Edits to a helical minibinder against a DinB family protein

The target was a DinB family protein from Alicyclobacillaceae, possibly a single domain of it. Its site combined several helices with neighbouring loops.

Target sequence: MTKVAPFADAWLRHRLITSDILDGLTDDHALEFKPWDGAMSLRELVVHMLVAADMFTSTVQNGSFSRPNPDALPKPTTLAELRAATHDFTNRTKDQLASISDETYDKMIDTTQVFGQPLPAHALLGIMKDHEIHHKGQLFVYGRMLGMEKMPPIVRRTI

Starting binder: SEEEEKAKKFVEKMIKNFEKFIKKEIKEYGLEDDPKVKELLKEFENFKKVFKEKGPLSPEVYLAFLTFLSILLYIIIFRR

Backbone model:
């Protein structure tokens, strides 16, 4: 078992809750919902979660800060497209995490451009997970405001 | 303590770099009047204040950092 494996499992159990919330939505107008003026739309919130996690894992994998390609950002216009983007990014992030060796897990990653100094890969992954959980919590609120009555648990217990 | 002093220097260096990075992003992408940048700068000031008041090892500093970073990540991802 690699050092990253328990982390990857824990992260996935949180990510799958995002997928479960999206499965409970029924109206494509949900994508444009904002709880107040200036908030992220539901679409922006989910895309932000997907791309941010991908940016952290790419940064670790590449050994240096890896800015997202603007042309590769998902631009879903339906719930089905948003769910598909979520599925695709989840699989991509799973694969990237699975590729992190024990050596890389302990390695200093060149994040100097953003943080002014390198950080250990495991510290970047910790921030990635905390950020994921924070925004997942926000997504629960969006779901409630959109009328979802039955919400998933805060962490996925199974597969 | 030696641990606290090392952490203080780490956070101070990070703060200096965030100031430089944010200025470059604003200029490069023309974000001077962007409401999200105003929100970012407000949370950056809060992060610096919490660091000064609570010290580098406090959970409050990490939470303020994460709040600020969430907005910075939004800008990095969505503003071009």
């Amino acid at each position: 078992m690699t050092k990253v494996a328990p982390f990857a499992d824990a992260w996935l159990r949180h990510r799958l809750i995002t997928s479960d919330i999206l499965d409970g939505l029924t109206d494509d107008h949900a994508l444009e919902f904002k709880p107040w003026d200036g908030a992220m739309s539901l679409r922006e919130l989910v895309v932000h979660m997907l791309v941010a996690a991908d940016m952290f894992t790419s940064t670790v994998q590449n050994g240096s800060f890896s800015r997202p390609n603007p042309d590769a950002l998902p631009k879903p216009t339906t719930l089905a497209e948003l769910r598909a983007a979520t599925h695709d990014f989840t699989n991509r992030t799973k694969d990237q995490l699975a590729s992190i060796s024990d050596e890389t897990y302990d390695k200093m990653i060149d994040t100097t451009q953003v943080f002014g100094q390198p950080l250990p890969a495991h510290a970047l992954l910790g921030i990635m997970k905390d950020h994921e959980i924070h925004h997942k919590g926000q997504l629960f609120v969006y779901g409630r405001m959109l009328g979802m009555e039955k919400m998933p648990p805060i962490v996925r217990r199974t597969i | 303590s030696e641990e606290e002093e090392k952490a203080k220097k780490f956070v101070e260096k990070m703060i200096k770099n965030f100031e430089k990075f944010i200025k470059k992003e604003i200029k490069e992408y023309g974000l001077e009047d962007d409401p999200k940048v105003k929100e970012l700068l407000k949370e950056f000031e809060n992060f610096k204040k919490v660091f000064k008041e609570k010290g580098p090892l406090s959970p409050e500093v990490y939470l303020a950092f994460l709040t600020f970073l969430s907005i910075l990540l939004y800008i990095i991802i969505f503003r071009r």

The binder's first helix lay along target residues Gln113 to Leu119. Its third helix ran past target Asp130, His131 and the stretch from Glu44 to Phe56, ending near the Arg67 loop. All structures and changes in binding were computed, and none was measured in the lab. Each mutant was made from and compared with the template, the best design up to that point.

Mutant 1. N17G removed a binder side chain that hydrogen-bonded to the backbone of target Thr112, Gln113 and Val114 and rested against Phe115 and Gly116. Predicted affinity was higher, and this became the template. Gly17 only grazed that target segment, while binder Ile77 gained contact with target His48. The asparagine may have crowded the site, costing more than its hydrogen bonds returned.

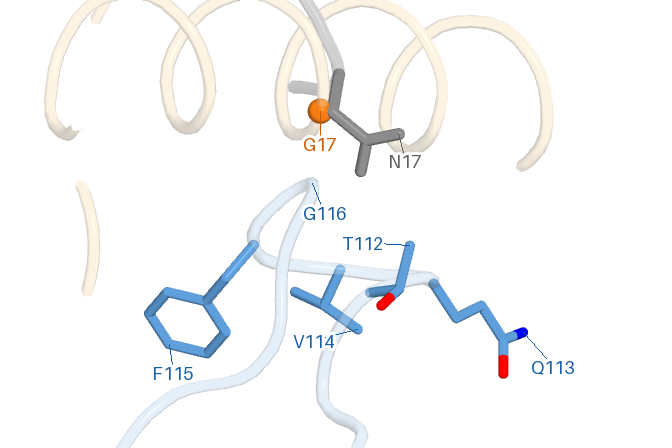
N17G beside target Thr112 to Gly116, with the old side chain gray, the new residue orange and the target blue. Here and below, any dashes link polar atoms that lie close in one sampled model; the description keeps to bonds found in a majority of the models.

Mutant 2. Y29E replaced a binder tyrosine that lay against target Arg67. Predicted affinity was essentially unchanged, so the template stayed. Despite its complementary charge, Glu29 found no lasting partner, and binder Arg80 now leaned on Arg67. The tyrosine's contact apparently mattered little.

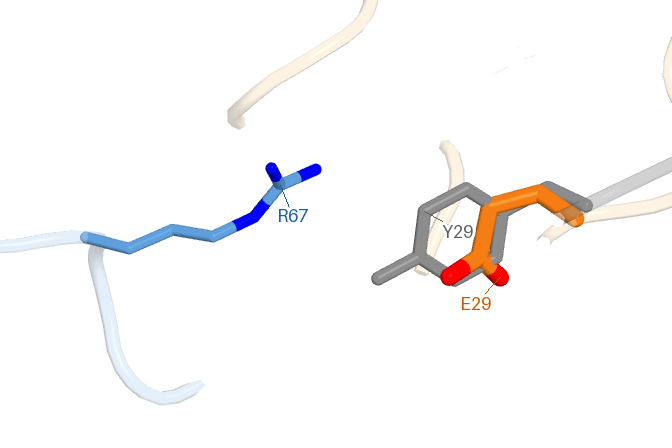
Y29E shown with target Arg67.

Mutant 3. F18Y and F21L changed two binder rings: Phe18 touched target Val114 and Phe115, and Phe21 touched Gln113 and Val114. The pair was predicted to weaken binding greatly and was dropped. Both replacements kept those neighbours and Tyr18 added a hydrogen bond to the Val114 backbone, but binder Ile76 lost a backbone hydrogen bond to target Arg67. A poorly accommodated hydroxyl or the smaller leucine could have been responsible; the edits were not separated.

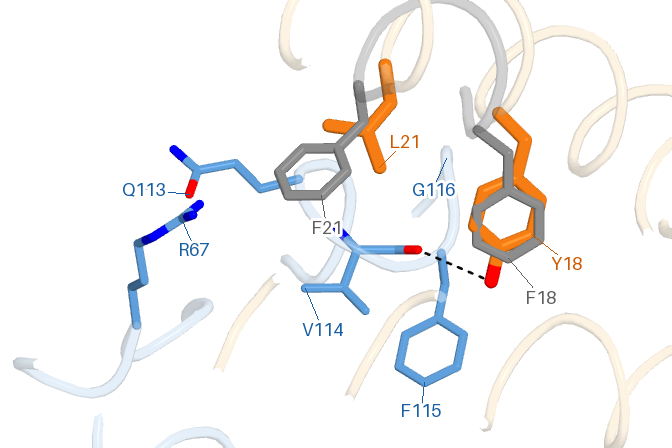
F18Y and F21L with target Arg67 and Gln113 to Gly116.

Mutant 4. F10V and R80Q edited opposite ends of the binder. Phe10 had touched target Gln117 and Leu119, with a backbone hydrogen bond to Gln117. Arg80 had touched target Pro70 and bonded to the Pro68 backbone, close to the like charge of Arg67. This mutant was predicted to bind more tightly and became the template, carrying N17G along. Val10 kept the backbone bond, and binder Met14 now reached target Leu119. Gln80 retained the proline contacts and settled against Arg67. Relief of charge repulsion was a plausible cause, although neither edit was tested alone. The Ile76 backbone bond vanished here too, suggesting it was dispensable.

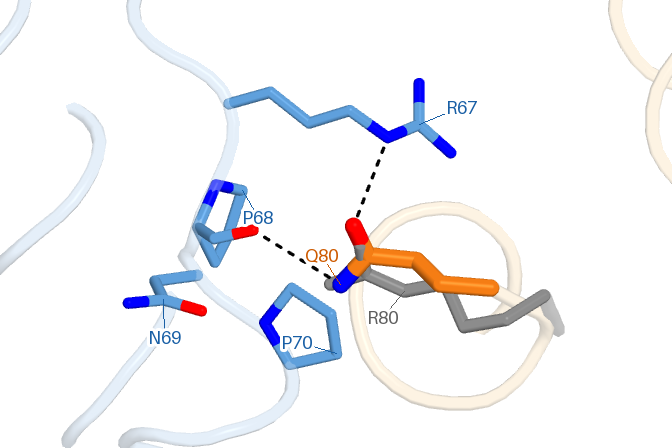
R80Q with target Arg67, Pro68, Asn69 and Pro70.

Mutant 5. F18E put an acid in place of the binder ring against target Val114 and Phe115. Predicted affinity held level, and the edit was not kept. Glu18 still touched Phe115 and made a backbone-to-backbone hydrogen bond with Val114. Binder Phe21 gained target Phe65, while binder Met14 lost target Leu119. Position 18 apparently did not require a ring.

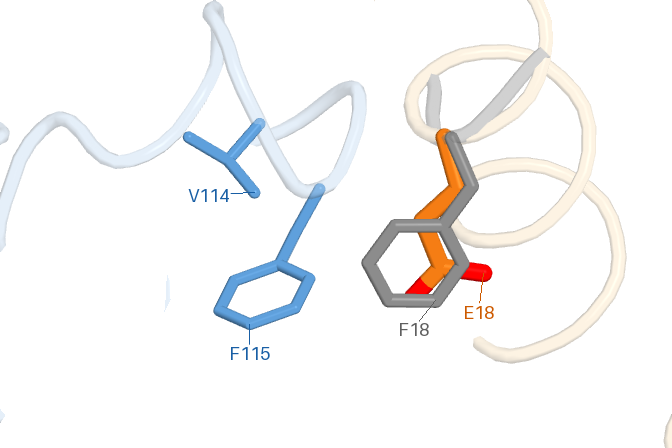
F18E beside target Val114 and Phe115.

Mutant 6. V10L and I76M altered binder Val10, whose backbone bonded to target Gln117, and binder Ile76, which rested on target Phe65 and Arg67. Predicted affinity was lower, and the template stood. Leu10 kept its bond, Met76 extended to target Met55 and Ser66, and binder Ser70 bonded to target His135. However, binder Met14 lost target Leu119 and binder Gln80 lost Arg67. The longer methionine may have disturbed the loop, but Leu10 could not be excluded.

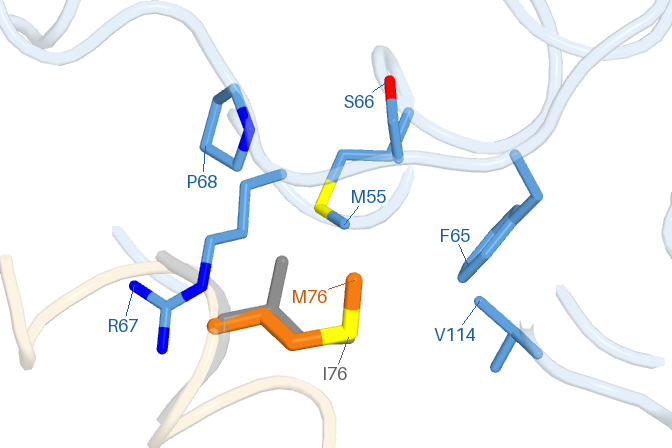
I76M among target Met55, Phe65 to Pro68 and Val114.

Mutant 7. F18M exchanged the binder ring on target Val114 and Phe115 for a flexible, nonpolar chain. The edit was predicted to leave binding much as it was and was set aside. Met18 reproduced the contacts of Glu18, including the shifts at binder Phe21 and Met14. Such different chemistry behaving alike suggested that an unbranched, flexible chain could adapt here regardless of charge.

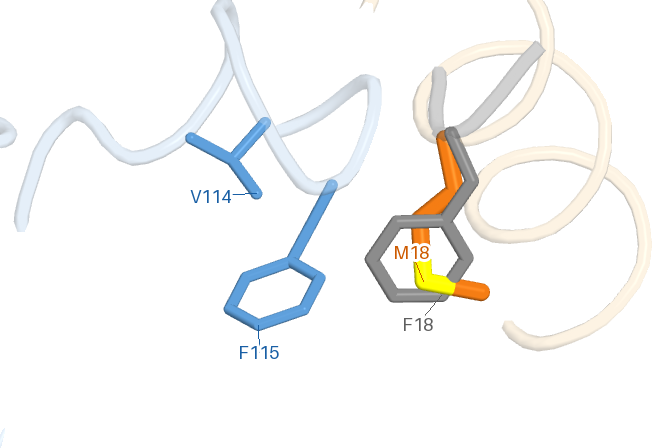
F18M next to target Val114 and Phe115.

Mutant 8. Y29H replaced binder Tyr29, which in this template only brushed target Arg67. No real change in affinity was predicted, and the tyrosine stayed. His29, like the earlier glutamate, made no persistent target contact, consistent with a position at the margin of the interface.

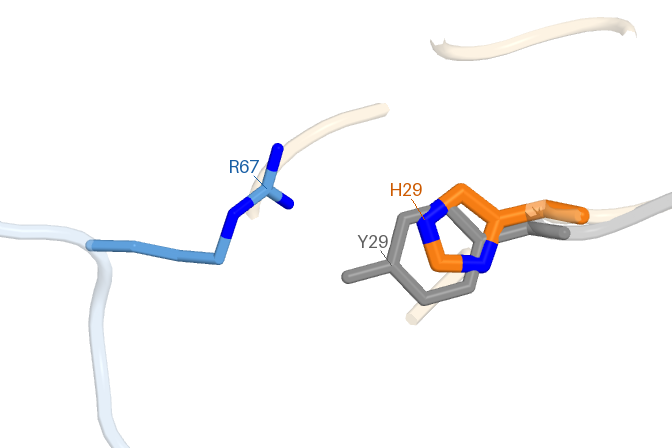
Y29H shown with target Arg67.

Mutant 9. F18Y and Y29L changed the binder ring against target Val114 and Phe115 and the tyrosine skimming target Arg67. The mutant was predicted to bind more weakly and was discarded. The new residues had the same neighbours, but binder Met14 lost target Leu119 and binder Leu69 lost target Phe115. Because position 29 had tolerated other edits, Tyr18 was the likelier cause, though it was never isolated. Its hydroxyl, fixed on a rigid ring, may have fitted less easily than flexible glutamate or methionine.

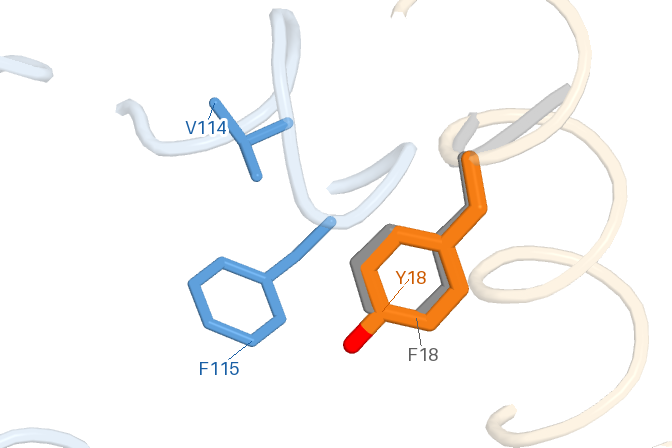
F18Y with target Val114 and Phe115.

Mutant 10. Y62W enlarged a binder ring that touched and hydrogen-bonded to target Asp130. Predicted affinity was about the same, leaving the template in place. Trp62, also a hydrogen-bond donor, preserved both interactions, which probably explained the tolerance. Binder Leu66 lost target His131 and binder Leu69 lost target Phe115, without evident net cost.

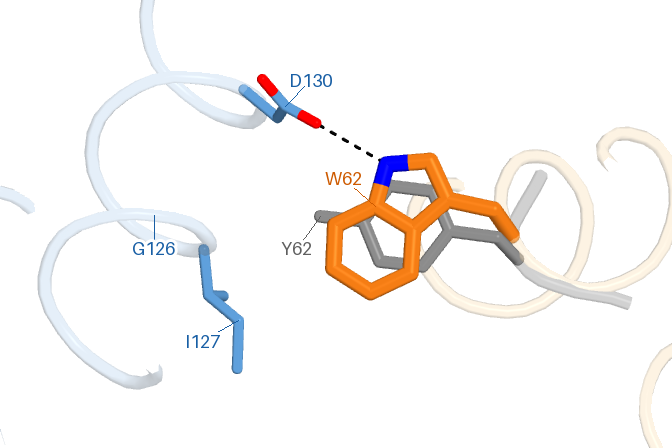
Y62W near target Gly126, Ile127 and Asp130.

Mutant 11. V10T introduced a hydroxyl where the binder's backbone bonded to target Gln117. This was predicted neither to strengthen nor to weaken binding, and valine was retained. Thr10 kept the bond, although binder Leu69 lost target Phe115. With a similar shape and a contact made through the backbone, the added polarity probably had little to affect.

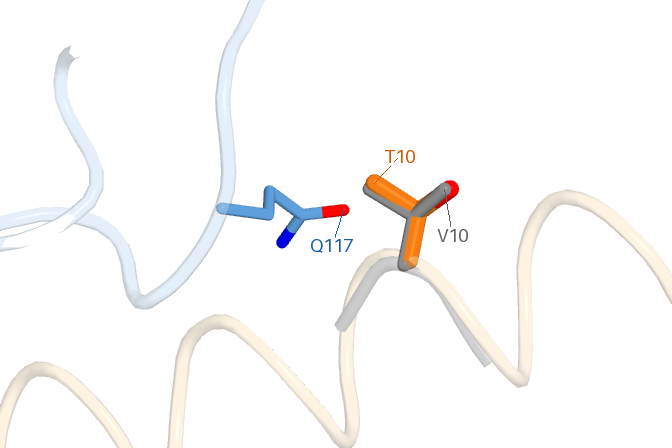
V10T beside target Gln117.

Mutant 12. Y29F and L69D edited binder Tyr29, in glancing contact with target Arg67, and binder Leu69, which rested on target Phe115. Predicted affinity was far lower, and neither edit was kept. Phe29 still skimmed Arg67, while Asp69 touched target His131 instead of Phe115. Contacts shifted around it: binder Leu73 traded target Phe56 for His48 and Ala52, and binder Tyr74 lost target Met40. The likeliest cause was a charge placed in nonpolar surroundings, since merely losing the Phe115 contact had been tolerated before. Asp69 was not tested alone, however.

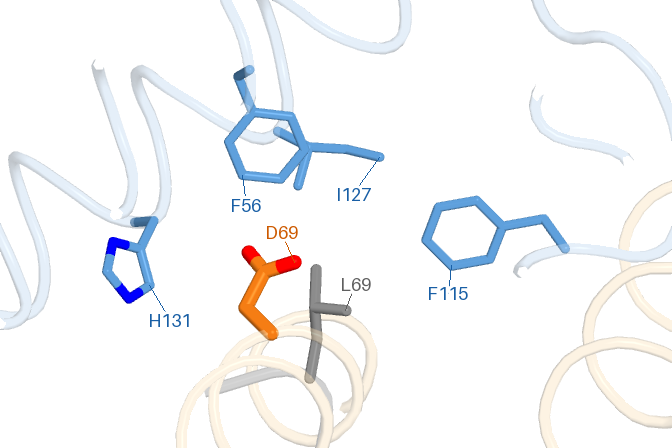
L69D among target Phe56, Phe115, Ile127 and His131.

Mutant 13. Y62R put a positive charge in place of the binder tyrosine bonded to target Asp130. Predicted affinity scarcely moved, so the template remained. Arg62 formed a salt bridge with Asp130, binder Leu66 gained target His134, and binder Leu73 lost target Met55. The salt bridge seemed simply to substitute for the ring's packing and hydrogen bond.

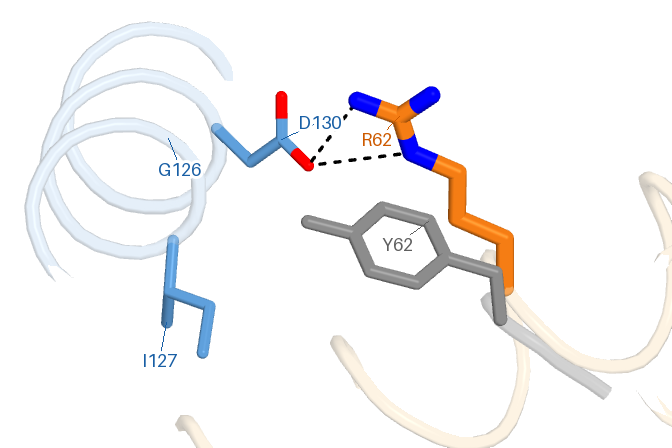
Y62R near target Gly126, Ile127 and Asp130.

Mutant 14. L66T and Y74Q changed binder Leu66, against target Asp130 and His131, and binder Tyr74, which touched target Met40 and hydrogen-bonded to Glu44. Together they were predicted to weaken binding and were not adopted. Thr66 had no stable target contact, and Gln74 touched Met40 and His48 but lacked the Glu44 bond. Binder Leu69, Leu73 and Gln80 also lost contacts. Smaller, more polar side chains probably loosened the third helix's fit, with each edit's share unknown.

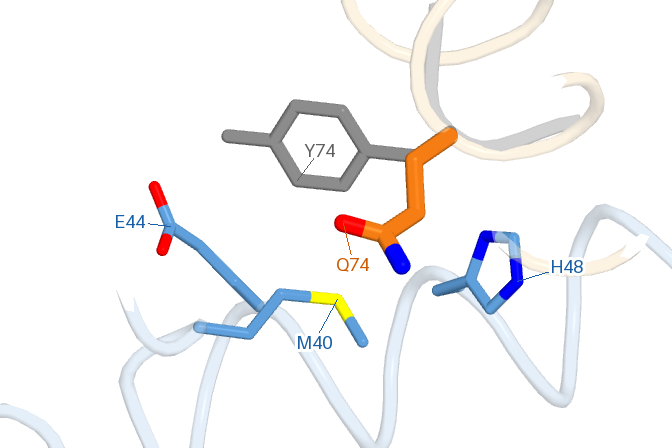
Y74Q with target Met40, Glu44 and His48.

Mutant 15. G17P replaced the binder glycine that lightly touched target Gln113 to Gly116. Predicted affinity was lower, so glycine stayed. Pro17 pressed against target Gly116. As with the original asparagine, a side chain may have been unwelcome so near the target backbone, and proline also tends to distort a helix.

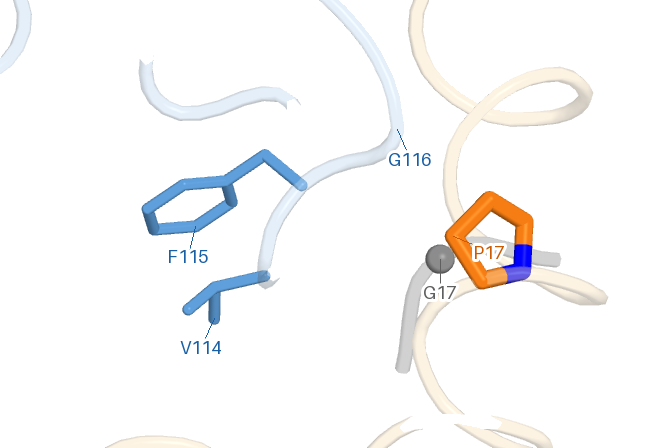
G17P beside target Val114, Phe115 and Gly116.

Mutant 16. L73I changed the branching of binder Leu73, which lay against target Met55, Phe56 and His131. The mutant was predicted to bind about as tightly as the template and did not replace it. Ile73 kept those contacts and added target His48 and Ala52. The pocket apparently accepted either nonpolar shape, and the extra contacts brought no predicted gain.

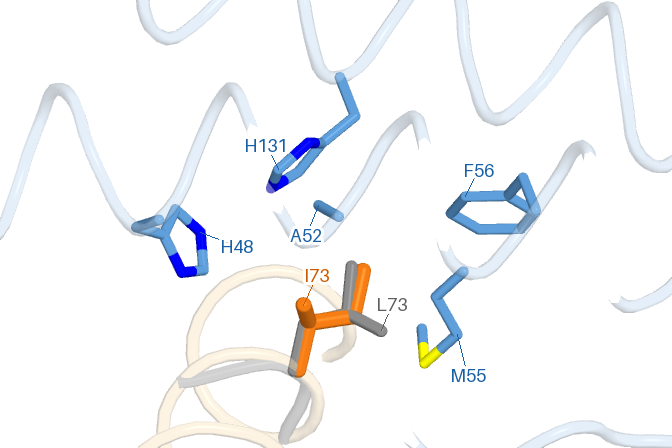
L73I among target His48, Ala52, Met55, Phe56 and His131.

The best design overall was mutant 4, carrying F10V, N17G and R80Q. Its predicted affinity was far higher than the starting binder's, and its interface was modelled with confidence.

Final binder: SEEEEKAKKVVEKMIKGFEKFIKKEIKEYGLEDDPKVKELLKEFENFKKVFKEKGPLSPEVYLAFLTFLSILLYIIIFRQ

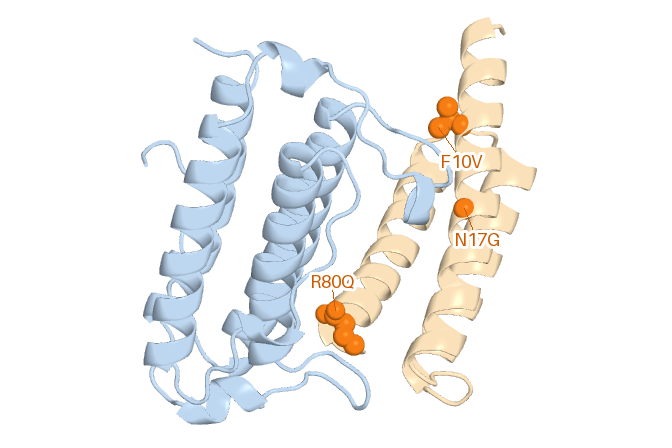
The final complex, with the target pale blue, the binder pale orange and the side chains that differ from the start as orange spheres.

The predictions favored a nonpolar face on the binder's third helix. Leu69 against target Phe115 and leucine or isoleucine at 73 against target Met55 and Phe56 were central, flanked by binder Leu66, Tyr74 and Ile76. Binder Phe65, Ile77 and Phe78 added packing, and Glu25 paired with target Arg67, though these were never edited. At binder position 62, tyrosine, tryptophan and arginine all served as donors to target Asp130.

On the first helix, the predictions favored glycine at 17, with Met14, Phe18 and Phe21 covering target Val114 and Phe115. Position 18 also accepted methionine or glutamate, and 29 appeared to matter little. Valine or threonine at 10 suited the Gln117 contact, and neutral glutamine at 80 suited target Arg67, though the gain at these two positions was seen only jointly.

The predictions argued against asparagine or proline at binder position 17. On evidence from paired edits, they also discouraged aspartate at 69, tyrosine at 18, leucine at 21, smaller polar residues at 66 and 74, and Leu10 combined with Met76. Added contacts or hydrogen bonds alone were no reliable sign of higher predicted affinity.